Designing a minibinder against a Roadblock/LC7 protein

The binder covers one face of a helix near the N-terminus of its target, a Roadblock/LC7 domain-containing protein from Nonomuraea. Leucines give this face a hydrophobic middle, bordered by charged and polar side chains. The site extends to the target's first residue, a neighbouring loop and the C-terminal tail.

Target sequence: MDNLKQGALGIDLMISELVDADPGITHAAVISTDGRPLATTLHLAPGRAELLASYACELLKLAWGAATGFNAGSAHQVMIEMGGGVLITQTINDHLGLAVLADPECDLGNVAWHITHVANEVRQTVTPDVQKALHATRFR

Starting binder, 74 residues: SIEAILEKGDPPEVKIVKEIAEELAKGKIKNAETALKAAKKLYRVYQSEKDPEVREALNEILEELYDKYIKYRQ

Modelled complex:
Amino acid sequence: MDNLKQGALGIDLMISELVDADPGITHAAVISTDGRPLATTLHLAPGRAELLASYACELLKLAWGAATGFNAGSAHQVMIEMGGGVLITQTINDHLGLAVLADPECDLGNVAWHITHVANEVRQTVTPDVQKALHATRFR
Amino acid sequence: SIEAILEKGDPPEVKIVKEIAEELAKGKIKNAETALKAAKKLYRVYQSEKDPEVREALNEILEELYDKYIKYRQ
Repeated sequence: MDNLKQGALGIDLMISELVDADPGITHAAVISTDGRPLATTLHLAPGRAELLASYACELLKLAWGAATGFNAGSAHQVMIEMGGGVLITQTINDHLGLAVLADPECDLGNVAWHITHVANEVRQTVTPDVQKALHATRFR
Repeated sequence: SIEAILEKGDPPEVKIVKEIAEELAKGKIKNAETALKAAKKLYRVYQSEKDPEVREALNEILEELYDKYIKYRQ
């Protein structure tokens, strides 16, 4: 198995672990800052994955702009609490985010902790080549 | 190769490889969900494994799980 497949599999396993570790989390995706999903957990339909990535990208861009505008360093996380669920988006790096869907009754503190942990693991795993390989083989 | 490690003794890492290979042979790994569960066990071992024969067997099984069940699940 080549390094690109190893990296891609590693990311799939990390986001799968996120859903397994927290009962409040239903789905997760690694998304590109150009608005595309690069990896998703099971049972997230492609149309929903595209929608999630599009919104997560826009939310991160707003958050980054706010951090800059207030001279507050870097933005790490954005959360939208909705009547039917929670959308959390975590910065991974300048090119990637981690988008998470959670149940409305979830423990937000636990969810945020697990998301931060997994985002750090993904950051350590993803290289430019792995990112490019994910984009080339998924969500076309 | 998988066959080569089947002739080794049973340290924990070899037992995991043998277990997953047997599940594959018995048709217990049949979709992305079961493949991801198996891959999690193997990947944990793979990250720290140094024996070239065990690493090769892990690579063979992980690649089969990825190519057959995981990368195209969407």

On the target helix, Leu9 and Leu13 lie among Lys5, Gln6, Asp12, Ser16, Glu17 and Asp20, while the neighbouring loop presents Leu42 and His43. The binder meets this surface with its helices 3 and 4. All structures and outcomes here are computational predictions, not experimental measurements. Each trial applies one or two mutations to the best design so far, and only the binder is mutated.

Trial 1. Glu63Lys, in helix 4, is expected to hurt. The original glutamate forms a salt bridge with target Lys5 and a hydrogen bond to the backbone of target Met1. Lysine still rests against Met1, and binder Asn59 picks up a bond to that backbone, but a positive charge now sits beside Lys5. Repulsion is the likely cost, and the starting design is kept.

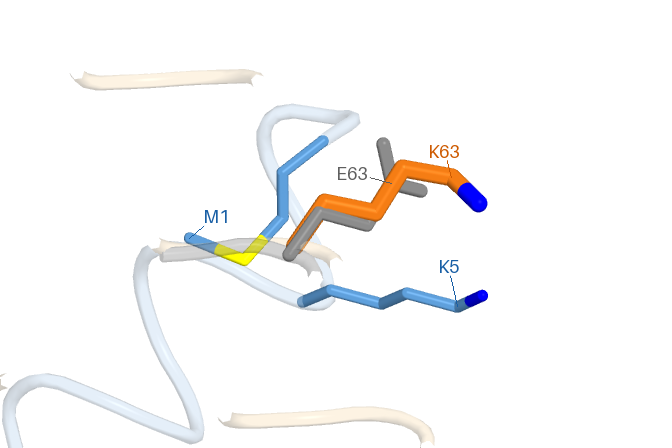
Glu63Lys is shown with the old side chain in gray, the new one in orange, and target Met1 and Lys5 in blue. These views use one predicted model apiece and draw its polar contacts as dashes; only those that persist from model to model count as bonds in the text.

Trial 2. Ala39Ser, in helix 3, is expected to help. Alanine and serine both only graze target Leu9 and Leu13, so local contacts do not explain the gain. Elsewhere, binder Ala32 gains contact with target Leu42 and binder Asn59 with target Met1, while binder Leu62 and Ile70 lose packing and Arg73 loses its salt bridge to target Asp12. Ser39 is carried forward.

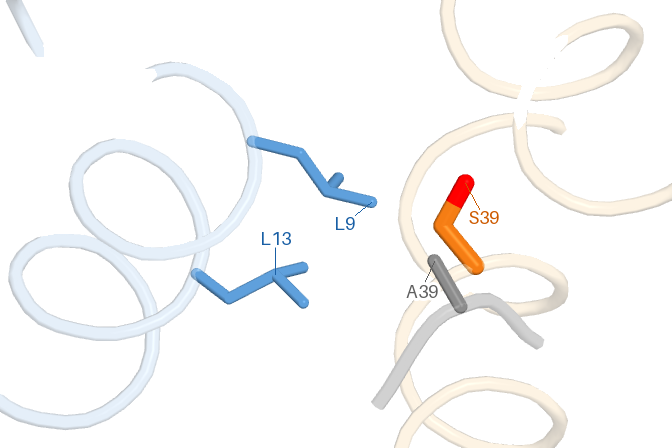
Ala39Ser is shown with target Leu9 and Leu13.

Trial 3. Glu33Val/Glu63Ser should make little difference. In helix 3, valine barely reaches target Leu42 and His43, giving up the glutamate's packing and its hydrogen bond to His43. In helix 4, serine replaces the salt bridge to target Lys5 with a hydrogen bond, and the bonds to the target's Met1 backbone disappear. This suggests that a neutral polar partner for Lys5 can suffice, at least in this pairing. Neither mutation is kept.

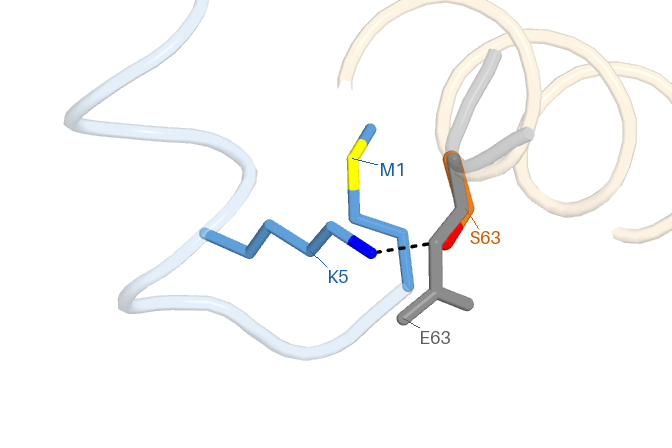
Glu63Ser is shown with target Met1 and Lys5.

Trial 4. Together, Tyr43Phe/Glu63Asp are expected to help. In helix 3, tyrosine lies against target Leu13, whereas phenylalanine covers Leu9 and Gly10 as well, plausibly because a ring without a hydroxyl suits this nonpolar patch. Aspartate preserves the salt bridge to target Lys5 with a shorter side chain. Binder Leu36 shifts from target Leu42 to Leu13, and binder Lys40 loses its hydrogen bond to target Ser16. Both mutations are carried forward, though neither can be credited alone.

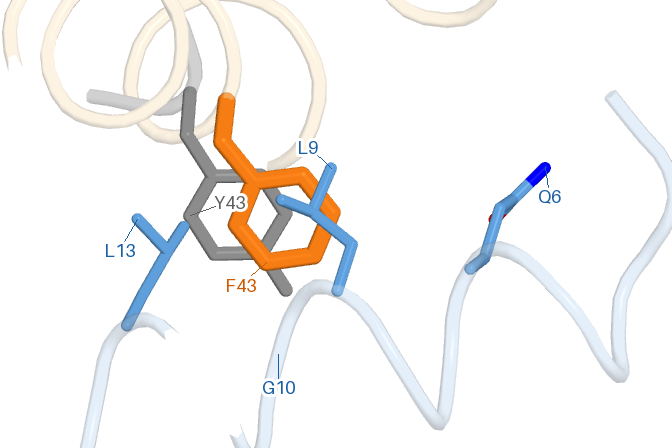
Tyr43Phe is shown with target Gln6, Leu9, Gly10 and Leu13.

Trial 5. Leu36Gln/Asp63Gly is expected to hurt badly. Beforehand, binder Leu36 sits against target Leu13, and binder Asp63 touches target Met1 and pairs with Lys5. The mutant cannot be placed reliably on the target, so its contacts are unknown. Glutamine makes a hydrophobic position in helix 3 polar, while glycine removes a charge and may loosen helix 4. Either could be responsible, and both are discarded.

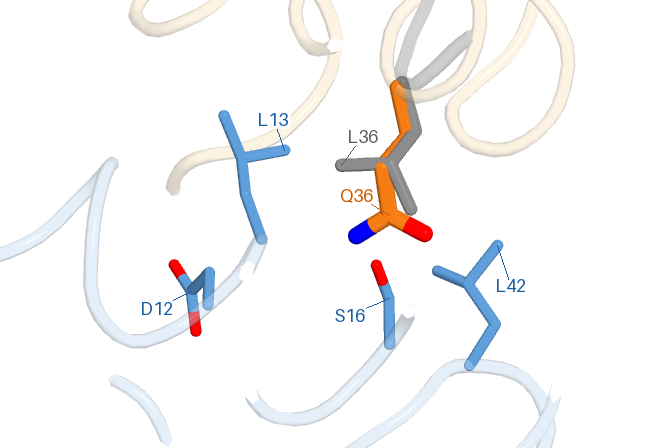
Leu36Gln is shown with target Asp12, Leu13, Ser16 and Leu42.

Trial 6. Tyr69His, a change of ring in helix 4, is expected to hurt. Tyrosine leans on target Asp12 and Leu42, which the smaller, more polar histidine hardly reaches. Binder Ala32 also loses contact with Leu42, and hydrogen bonds to target His43 and Asp12 vanish, although binder Ser39 gains packing against target Leu9. The larger ring probably fills the space between the target's helix and loop better. Tyr69 stays.

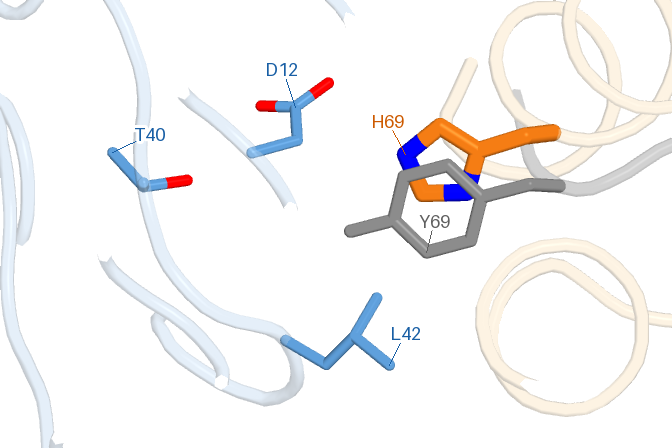
Tyr69His is shown with target Asp12, Thr40 and Leu42.

Trial 7. The pair Tyr46Ile/Tyr66Phe is expected to hurt severely. Binder Tyr46, in helix 3, hydrogen-bonds to target Gln6. Binder Tyr66, in helix 4, lies across target Lys5, Ala8 and Leu9 and hydrogen-bonds to Asp12. Neither replacement side chain can make such bonds, which may explain the result, but there is no dependable model of the mutant complex and the two effects cannot be separated. Both tyrosines are retained.

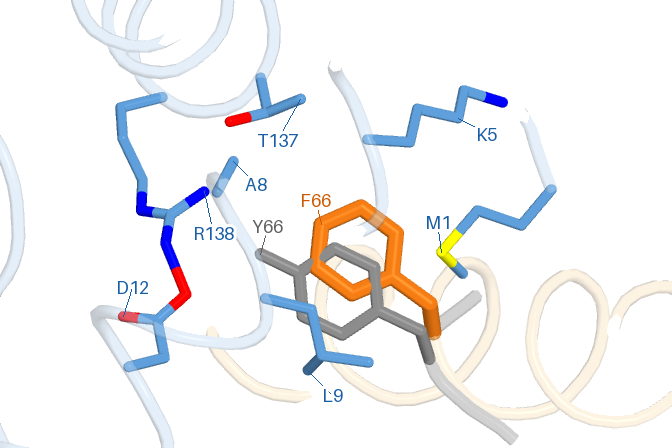
Tyr66Phe is shown with target residues including Lys5, Ala8, Leu9, Asp12 and Arg138.

Trial 8. Ser39Leu/Ile70Leu is expected to help. Where serine only brushes the target's leucines, binder Leu39 settles against target Leu9. In helix 4, Ile70 has no lasting contact and its replacement just reaches target Asp12. Binder Lys40 regains its hydrogen bond to target Ser16 but loses a salt bridge to Glu17, and binder Leu36 and Tyr69 lose packing against target Leu13 and Asp12, respectively. Better hydrophobic filling at position 39 is a reasonable explanation, though untested alone. Both mutations join the best design so far.

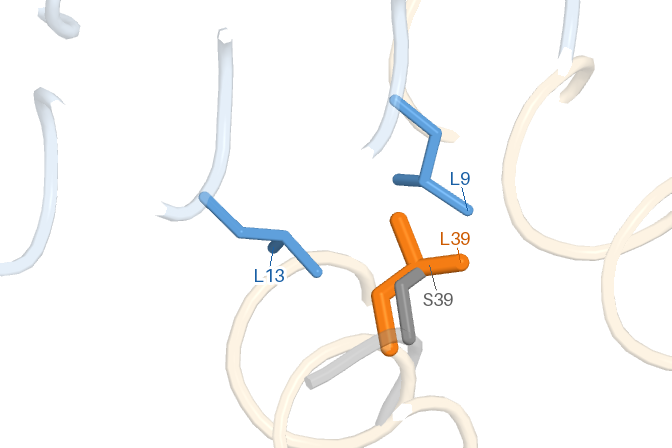
Ser39Leu is shown with target Leu9 and Leu13.

Trial 9. At the end of helix 4, Arg73Tyr is expected to hurt. Arginine hydrogen-bonds to the backbone and side chain of target Thr40. Tyrosine keeps those bonds and adds packing against target Thr40 and Leu42, so the contacts do not account for the setback. Losing a positive charge near target Asp12 is one possible cause. Arg73 remains.

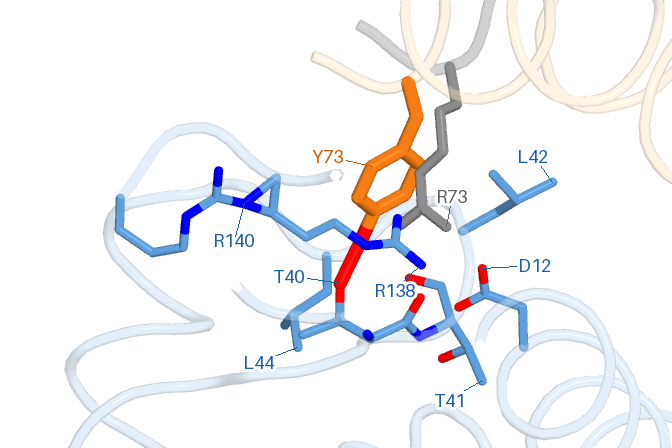
Arg73Tyr is shown with target residues including Asp12, Thr40, Leu42 and Arg138.

Trial 10. Ile5Val is expected to have no appreciable effect. This binder position lies in helix 1, and neither side chain makes steady contact with the target. Trimming one carbon while keeping a branched hydrophobic residue appears to be tolerated, but the mutation is not adopted.

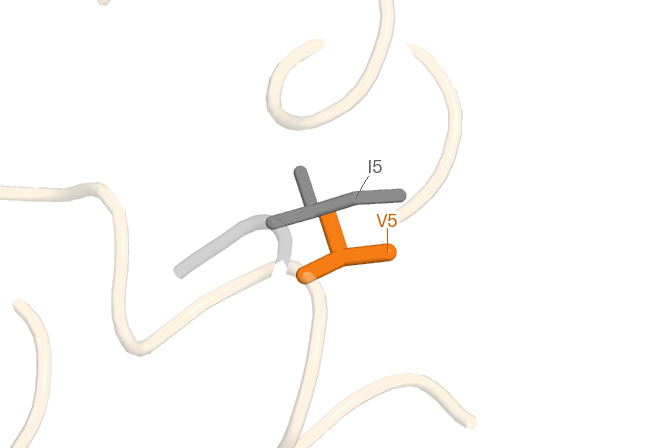
Ile5Val is shown with no target residue close enough to draw.

Trial 11. With Glu22Asp/Asn31Ser, predicted binding stays about the same. The first mutation shortens an acidic side chain in helix 2, and the second exchanges small polar residues in a binder loop. Neither position engages the target before or after, which fits the neutral result. The design is left as it is.

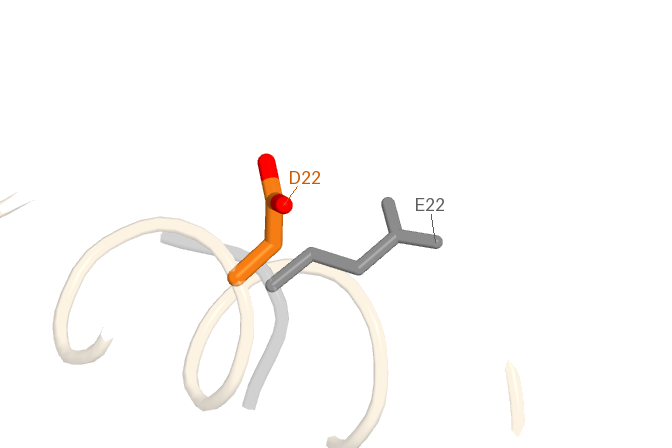
Glu22Asp is shown with no target residue in drawing range.

Trial 12. Arg44Lys/Lys71Asp is expected neither to help nor to hurt. Binder Arg44, in helix 3, pairs with target Glu17 in the starting design but has no steady partner by now, and lysine finds none. The charge reversal in helix 4 also falls at a position without lasting contact. Binder Ala32 loses its packing against target Leu42 and binder Glu33 its hydrogen bond to target His43, apparently at little cost. Neither mutation is kept.

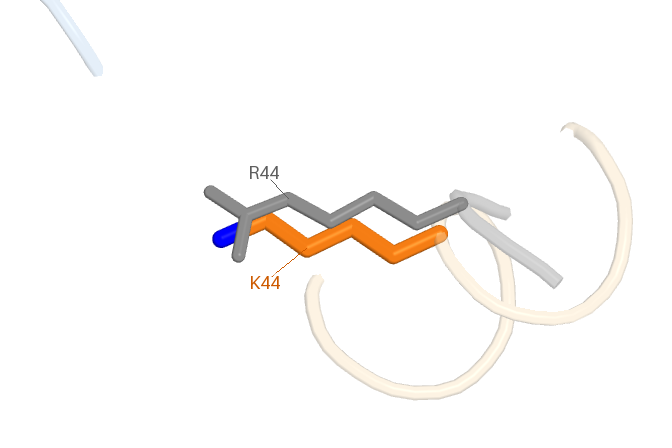
Arg44Lys is shown with no target residue near enough to include.

Trial 13. Leu62Ile/Arg73Tyr, both in helix 4, is expected to hurt greatly. Isoleucine touches target Met1 just as leucine does. Tyrosine this time abandons target Thr40, resting on Leu42 and bonding to the His43 backbone. Binder Glu33, Tyr46 and Tyr66 lose their respective hydrogen bonds to target His43, Gln6 and Asp12, while new contacts form with target Arg138. Since Arg73Tyr alone costs less, Leu62Ile seems to add harm in this combination, perhaps because a beta-branched residue fits the helix less well. Both are dropped.

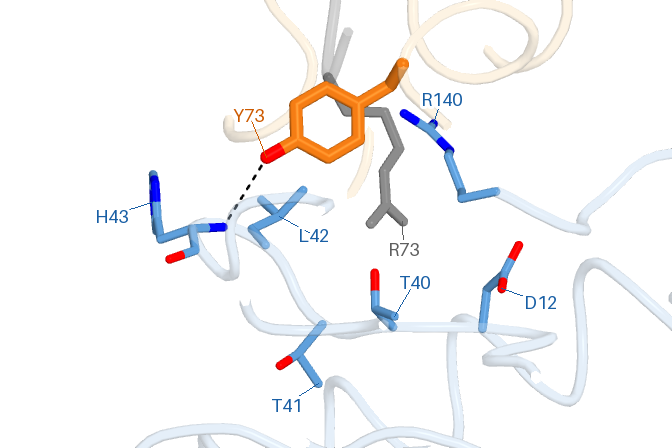
Arg73Tyr is shown with target residues including Asp12, Thr40, Leu42 and His43.

Trial 14. Val45Leu should leave predicted binding essentially unchanged. Although it lies in helix 3, next to binder Tyr46, neither valine nor leucine holds a contact with the target. Successive side chains in a helix point about 100 degrees apart, so the neighbour of an interface residue can miss the target entirely. Val45 stays.

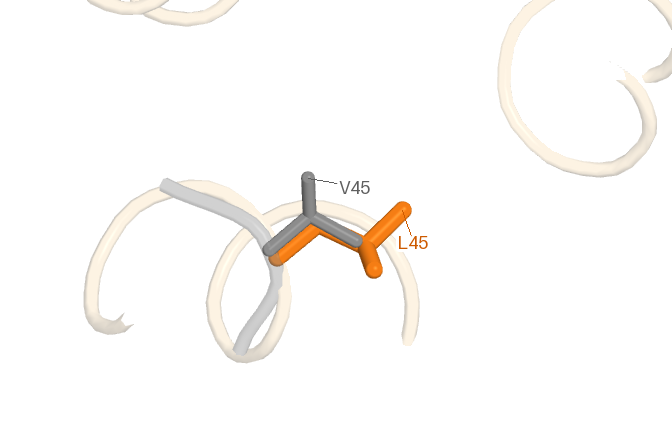
Val45Leu is shown with no target residue close enough to draw.

Trial 15. Glu3Ala is expected to be neutral. It removes a negative charge from helix 1 and substitutes a residue well suited to helices. Neither side chain has a steady partner on the target, so there is probably little for the interface to gain or lose. The mutation is not carried forward.

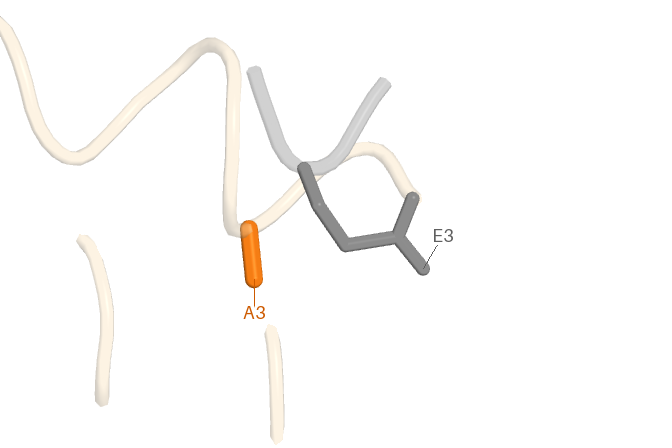
Glu3Ala is shown with no target residue in drawing range.

Trial 16. From Glu3Ala/Lys15Ala, little change is expected. The pair removes an acid from helix 1 and a base from helix 2, preserving the binder's net charge. Both positions lack lasting target contacts before and after, which suggests that these charges contribute little to recognition. The best design so far stands.

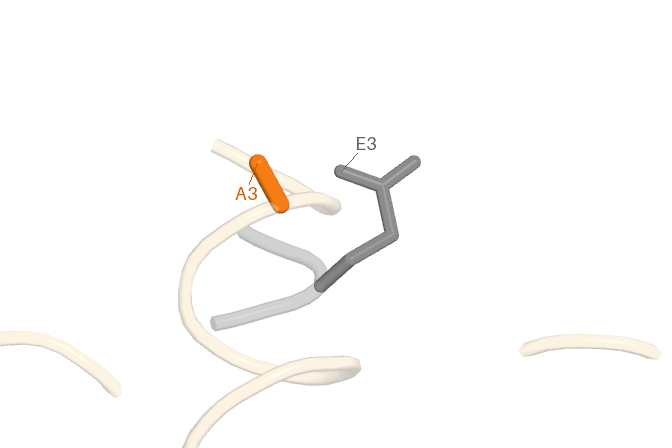
Glu3Ala is shown with no target residue near enough to include.

Trial 17. Lys40Met/Tyr66Glu is expected to hurt substantially. In helix 3, methionine lies against target Ser16 and Glu17 but cannot reproduce lysine's hydrogen bond to Ser16 or its salt bridge to Asp20. In helix 4, glutamate still touches target Leu9 but loses tyrosine's packing against Lys5 and its bond to Asp12, and it brings a negative charge near that acid. Binder Phe43 and Tyr69 also lose packing against target Leu9 and Leu42, respectively. New salt bridges from binder Lys37 and Arg44 apparently cannot compensate. Either mutation could carry the cost, and neither is kept.

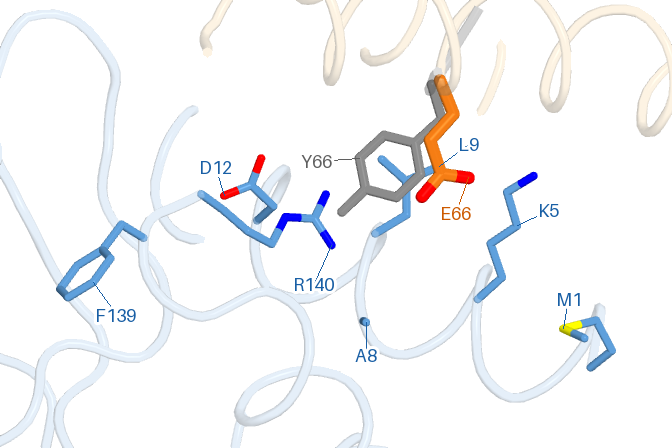
Tyr66Glu is shown with target residues including Lys5, Ala8, Leu9 and Asp12.

The best design overall is the one from trial 8. It differs from the start by Ala39Leu/Tyr43Phe/Glu63Asp/Ile70Leu and is predicted to bind far better, with a confidently modelled interface.

Final binder: SIEAILEKGDPPEVKIVKEIAEELAKGKIKNAETALKALKKLFRVYQSEKDPEVREALNEILDELYDKYLKYRQ

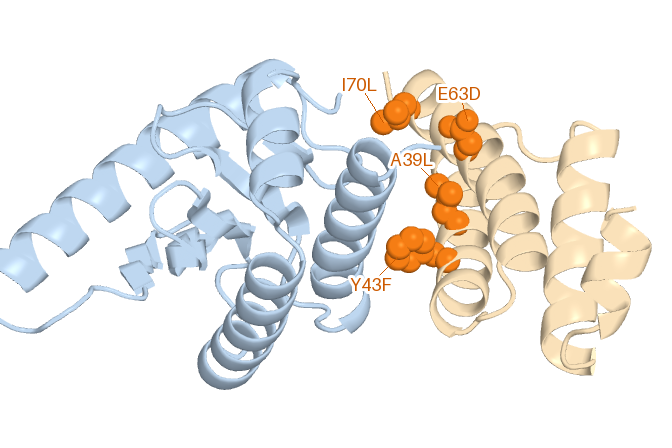
The final complex is shown with the target in pale blue, the binder in pale orange, and side chains that differ from the start as orange spheres.

For this target, the predictions favor a hydrophobic centre supplied by binder helix 3, with Leu39 against target Leu9 and Phe43 over target Leu9, Gly10 and Leu13, although each arrived with a second mutation. Target Leu42 offers another nonpolar anchor, covered by binder Ala32, Glu33, Leu36 and Tyr69. At position 69, tyrosine is preferred to histidine.

Around that centre, they favor matched polar partners. Binder Asp63 and Asp67 face target Lys5, binder Lys40 reaches target Ser16 and Asp20, and binder Arg73 bonds to target Thr40. The binder's Tyr46 and Tyr66 combine packing with hydrogen bonds to target Gln6 and Asp12, respectively, while its Asn59 and Leu62 hold target Met1.

The predictions argue against a positive charge at binder position 63 and against tyrosine at 73, despite its extra contacts. The largest expected losses come from pairs that alter two interface residues at once: Leu36Gln/Asp63Gly, Tyr46Ile/Tyr66Phe, Leu62Ile/Arg73Tyr and Lys40Met/Tyr66Glu. The mutations tried away from the interface appear tolerated but offer no predicted gain.